# Minibinder design against a sulfur transfer protein

The target is a sulfur transfer protein involved in thiamine biosynthesis, from Euryarchaeota.

Target sequence: MKVKVKVSLVGFEPKEKELILEENSTYLDILNIFSINPESVLILKDGSPVPLDDVVEEGEIKIMKVISGG

Starting binder sequence: SKKLIRKIVKEIFDDALKQLEEIEKKYKEGKIKSKEELREELFKAADDAIDNLIKEFDKNGLLGPENRPRAFRYLVQFRKALINIINIILNQ

Every structure here, and every gain, loss or tie in binding, is a computational estimate rather than a measurement.

## Helix 3 and the start of helix 1

Round 1. With Q77A, the predicted affinity of the binder for the target rises. Gln77, on binder helix 3, lies against target Val50 and Pro51. Ala77 keeps those contacts and adds target Pro49, which binder Phe78 now reaches too. A methyl group probably suits this nonpolar stretch better than a long polar amide, letting the helix settle against it. This design becomes the reference.

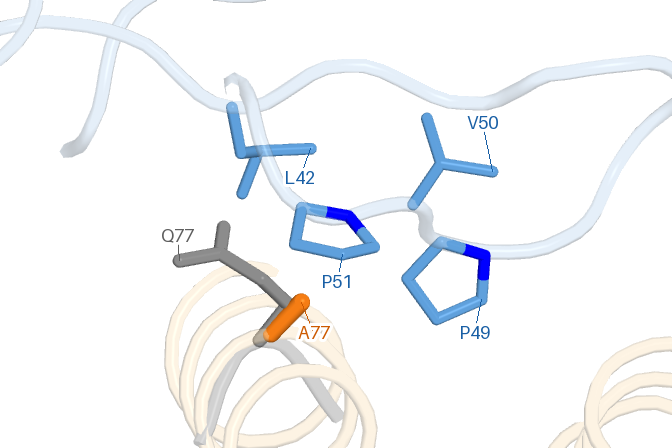
Q77A beside target Leu42, Pro49, Val50 and Pro51, with the old side chain in gray, the new one in orange and target residues in blue. Here and below, any dashes link polar atoms that lie close in one sampled model; the text goes by what most predictions agree on, which may be fewer bonds.

Round 2. The binder is modified through K2Y, and its modelled affinity holds steady. Lys2, at the start of binder helix 1, forms a salt bridge with target Glu57 and a hydrogen bond to the backbone of target Val55. Tyr2 only grazes these residues and target Asp54. The lysine's bonds seem to be worth little, perhaps because water competes for them at the helix end. The reference keeps Lys2.

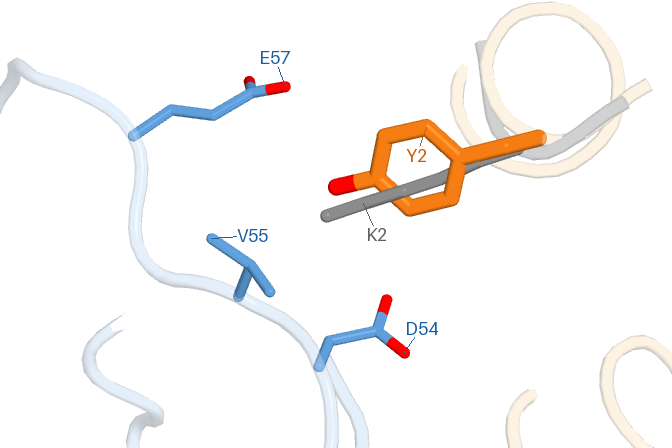
K2Y near target Asp54, Val55 and Glu57.

Round 3. Predicted affinity after N84A: essentially unchanged. Asn84, on binder helix 3, touches target Leu42 and Val66 and hydrogen-bonds to the backbone of target Lys65 and Ile67. Ala84 retains only the Val66 contact, while binder Asn87 and Ile88 lose contacts with the target's tail at Ile67 and Gly69. The tie suggests that these interactions add little, or that alanine's preference for helices offsets their loss. Asn84 stays.

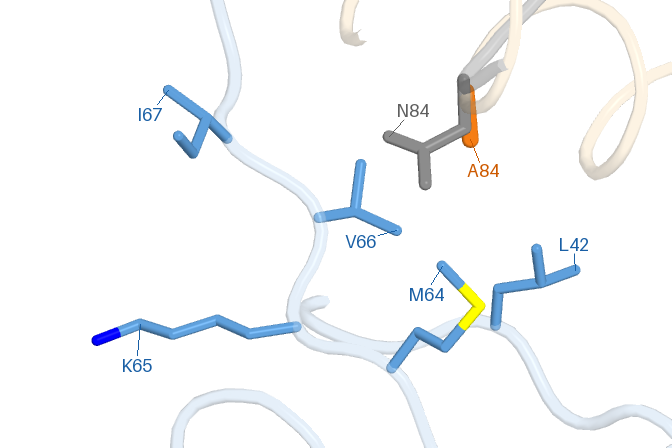
N84A among target Leu42, Met64, Lys65, Val66 and Ile67.

## Facing the target loop from Asp46 to Asp54

Round 4. The K10L+R73Y variant is predicted to bind the target far worse than the reference. On binder helix 1, Leu10 still touches target Ser48 but cannot make the hydrogen bond that Lys10 gives to the backbone of target Asp46. On helix 3, Tyr73 lies against target Pro51 and Asp53 as Arg73 does, but without the salt bridge to Asp53. Binder Asn87 also leaves target Gly69. Each swap takes a positive charge away from an acidic loop, a plausible cause, though their shares cannot be separated. Neither is kept.

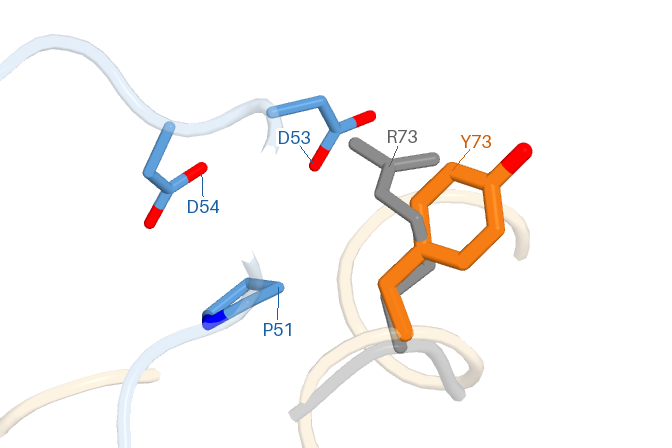
R73Y beside target Pro51, Asp53 and Asp54.

Round 5. In terms of predicted binding, Y74G+N87S makes the binder far inferior to the reference. Tyr74, on binder helix 3, covers target Val50, Pro51 and Asp54 and hydrogen-bonds to Asp54, whereas Gly74 hardly reaches Pro51. Further along, Ser87 touches target Ile67 but lacks Asn87's hydrogen bond to that residue's backbone and its contacts with target Ser68 and Gly69. The salt bridge from binder Lys2 to target Glu57 also goes.

Replacing a large ring with glycine removes contact surface and tends to loosen a helix, so Y74G is the likelier cause, although it is not tested alone. The reference stands.

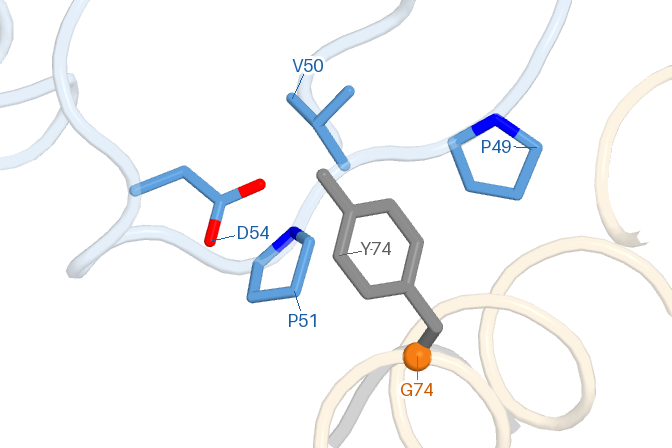
Y74G beside target Pro49, Val50, Pro51 and Asp54.

Round 6. With V9L+A77D, the computed affinity falls sharply. Leu9, on binder helix 1, keeps Val9's contact with target Pro49 and adds target Ser48. Asp77 makes only faint contact with the target Pro49, Val50 and Pro51 surface where Ala77 sits. Binder Lys10, Phe78 and Lys80 lose their contacts with target Ser48, Pro49 and the Val41 backbone, respectively.

A carboxylate is costly to strip of water against nonpolar groups, and the nearby target residues are already acidic. That may explain the drop, but the larger leucine could also be pushing the partners apart. Both swaps are discarded.

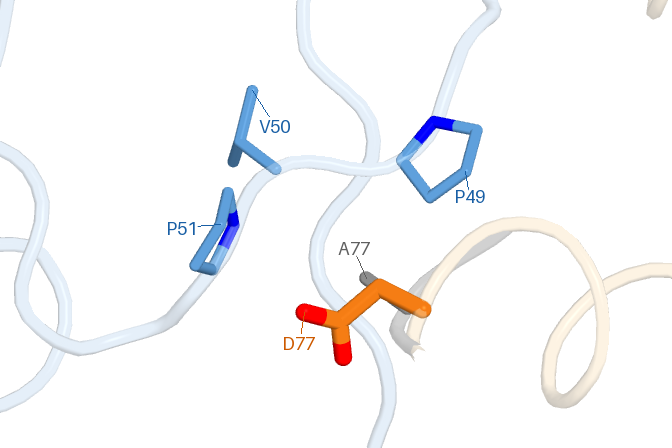
A77D facing target Pro49, Val50 and Pro51.

## Helix 1 and the surroundings of target Pro49

Round 7. The binder is altered by R6Q, and its predicted affinity rises. Arg6, on binder helix 1, forms a salt bridge with target Glu57 but also sits close to the positive charge of target Lys45. Neutral Gln6 just brushes Glu57, so both the attraction and the repulsion disappear. On this patch of mixed charge, the arginine apparently costs more than its salt bridge returns. R6Q joins Q77A in the reference.

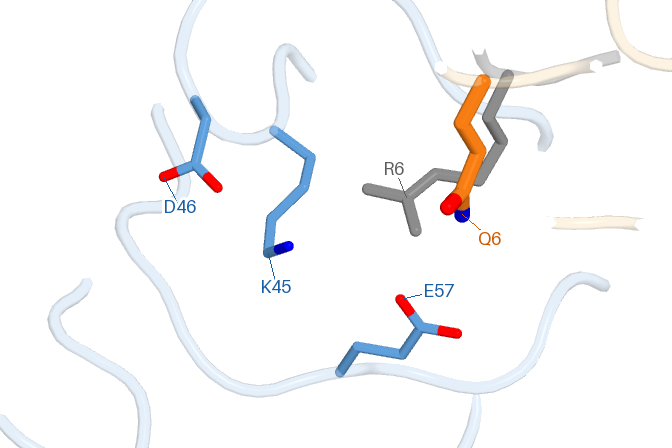
R6Q near target Lys45, Asp46 and Glu57.

Round 8. Modelled affinity after F78W: reduced. Both Phe78 and Trp78, on binder helix 3, rest against target Pro49. With the tryptophan, however, binder Val9 and Ala77 lose touch with that proline, and binder Asn87 with target Gly69. The larger ring probably crowds a site that several side chains share and props the interface open. Phe78 stays.

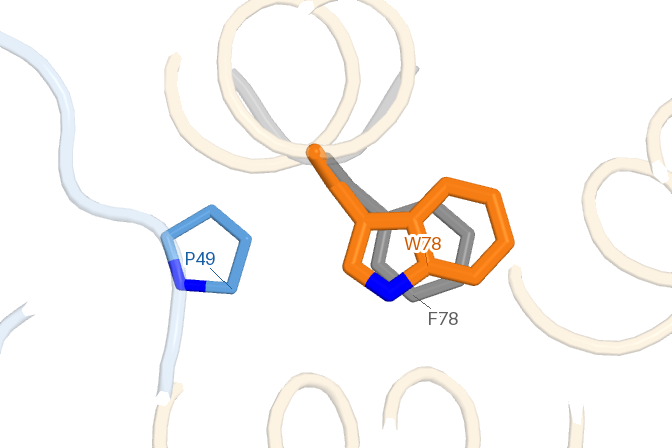
F78W next to target Pro49.

Round 9. The K3R+F13Y variant is expected to bind the target better. Both swaps lie on binder helix 1. Arg3 keeps Lys3's salt bridge with target Glu57. Tyr13 keeps Phe13's contact with target Pro49 but not the one with target Leu44, and binder Asn84 loses its hydrogen bond to the backbone of target Lys65. These contacts do not explain the gain, and neither swap can be credited alone. Both enter the reference.

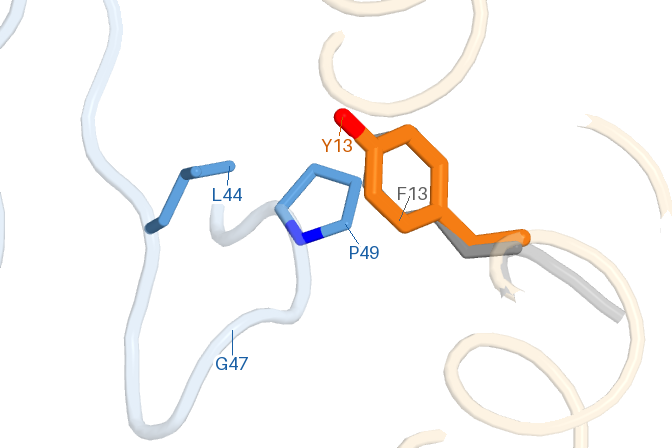
F13Y beside target Leu44, Gly47 and Pro49.

## Outlying positions and binder position 13

Round 10. For predicted binding, E29S+F72L leaves the binder on par with the reference. Binder position 29 on helix 1 and position 72 on helix 3 make no lasting contact with the target, before or after. Removing a charge and shrinking a hydrophobic side chain away from the interface seems to matter little. The pair is not adopted.

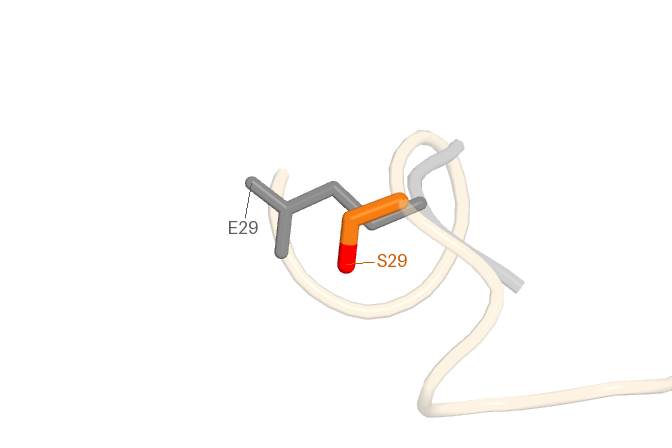
E29S, with no target residue close enough to be drawn.

Round 11. With I50A, the computed affinity stays about where it was. Position 50 is on binder helix 2, and neither isoleucine nor alanine there engages the target. Binder Lys2 loses a salt bridge with target Asp54 at no evident cost, which agrees with the tie in round 2. Ile50 is retained.

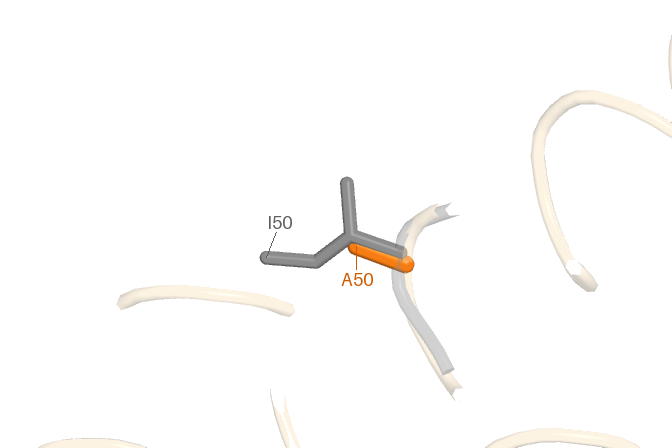
I50A, with no target residue near enough to show.

Round 12. The binder is changed through Y13L, and its predicted affinity falls steeply. Leu13, on helix 1, still touches target Pro49, as Tyr13 does. The differences appear on binder helix 3, where Ala77 loses target Val50 and Pro51, and Phe78 loses target Pro49. New bonds from binder Arg73 to target Asp54 and from binder Lys80 to the backbone of target Pro38 do not make up for this.

Flat aromatic rings stack well against proline, and one at position 13 may also hold the binder at an angle that seats helix 3. The reference keeps Tyr13.

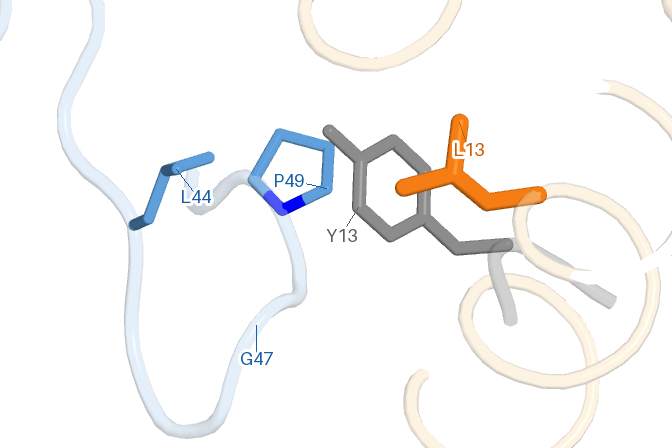
Y13L beside target Leu44, Gly47 and Pro49.

Round 13. Expected affinity after F72L alone: about the same. Although position 72 adjoins interface residues on binder helix 3, neither side chain holds a contact with the target. This matches round 10 and suggests that E29S was not masking an effect there. The reference is unchanged.

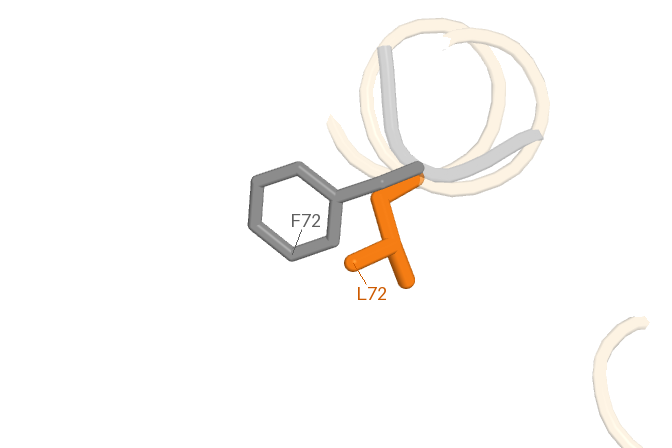
F72L, with no target residue within drawing range.

Round 14. The I12V variant is predicted to bind the target about as well as the reference. Position 12 is next to Tyr13 on binder helix 1, but neither isoleucine nor valine there settles against the target. Trimming one carbon presumably leaves the binding face intact. Ile12 stays.

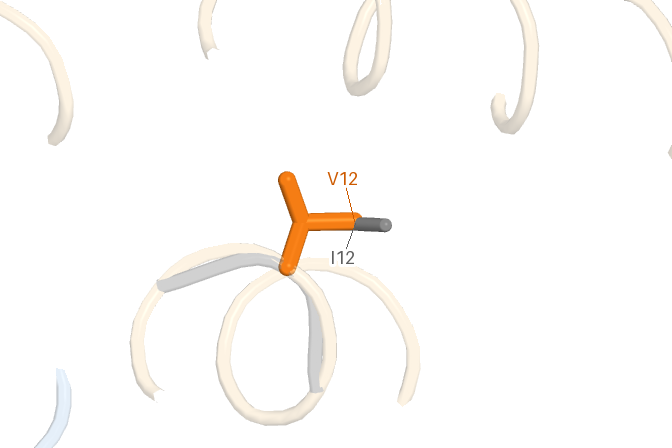
I12V, with no target residue nearby to draw.

## The acidic edge at target Asp53 and Asp54

Round 15. In modelled binding, R73D+Y74H makes the binder far inferior to the reference. On binder helix 3, Asp73 still touches target Pro51, but it replaces Arg73's salt bridge to target Asp53 with a nearby like charge. His74 also keeps Pro51, while losing Tyr74's contact with target Val50 and its hydrogen bond to target Asp54.

Binder Val9 and Ala77 come away from target Pro49. Helix 1 gains hydrogen bonds, from binder Gln6 to target Glu57 and from binder Lys10 to the backbone of target Asp46, without rescuing the design. Charge repulsion and the smaller ring may both contribute. Neither swap is kept.

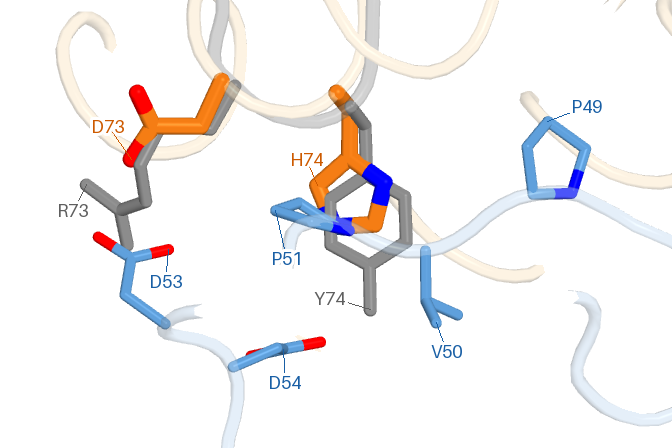
R73D and Y74H beside target Pro49, Val50, Pro51, Asp53 and Asp54.

Round 16. With R73H, the predicted affinity stays roughly level. His73, on binder helix 3, keeps the contact with target Pro51 and offers target Asp53 a hydrogen bond in place of the salt bridge. A full positive charge therefore seems unnecessary here. The tyrosine and aspartate tried earlier make no such bond, though both come with a second swap that may account for their losses. The reference keeps Arg73.

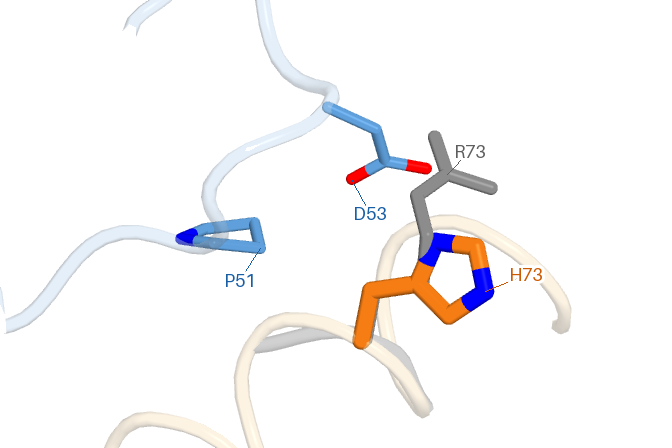
R73H beside target Pro51 and Asp53.

## The whole interface

The best design is the reference from round 9, carrying K3R+R6Q+F13Y+Q77A. It is predicted to bind far better than the starting binder, and its interface is modelled with confidence.

Final binder sequence: SKRLIQKIVKEIYDDALKQLEEIEKKYKEGKIKSKEELREELFKAADDAIDNLIKEFDKNGLLGPENRPRAFRYLVAFRKALINIINIILNQ

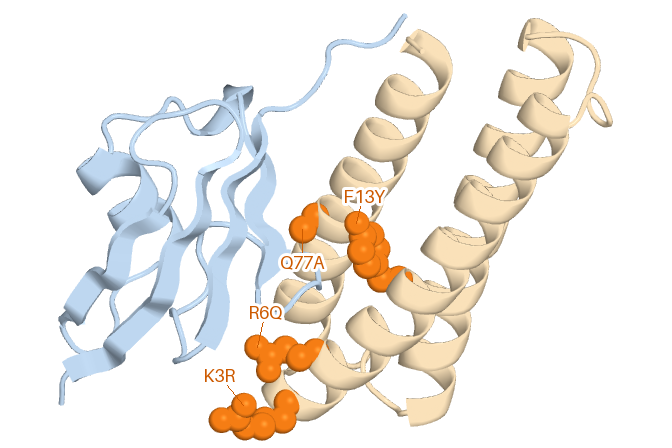
The final complex, with the target in pale blue, the binder in pale orange and side chains that differ from the start as orange spheres.

The predictions favor a close, largely nonpolar fit around target Pro49, Val50 and Pro51, supplied by binder Val9, Tyr13, Tyr74, Ala77, Phe78 and Ala81. Size matters at each tested site: position 77 does best with a small nonpolar side chain, position 13 with an aromatic ring rather than leucine, and position 78 with phenylalanine rather than tryptophan. Tyrosine at 74, which also bonds to target Asp54, looks worth keeping, although it is only replaced in paired swaps.

Around this center, the models favor a partner for target Asp53 at binder position 73, either arginine or histidine, and neutral glutamine over arginine at position 6, near target Lys45. Binder Lys2 and Asn84 tolerate the replacements tried despite their polar bonds, as do the outlying positions 12, 29, 50 and 72. The predictions argue against crowding target Pro49 or trading central contacts for peripheral bonds and, on the weaker evidence of paired swaps, against aspartate at binder position 73 or 77.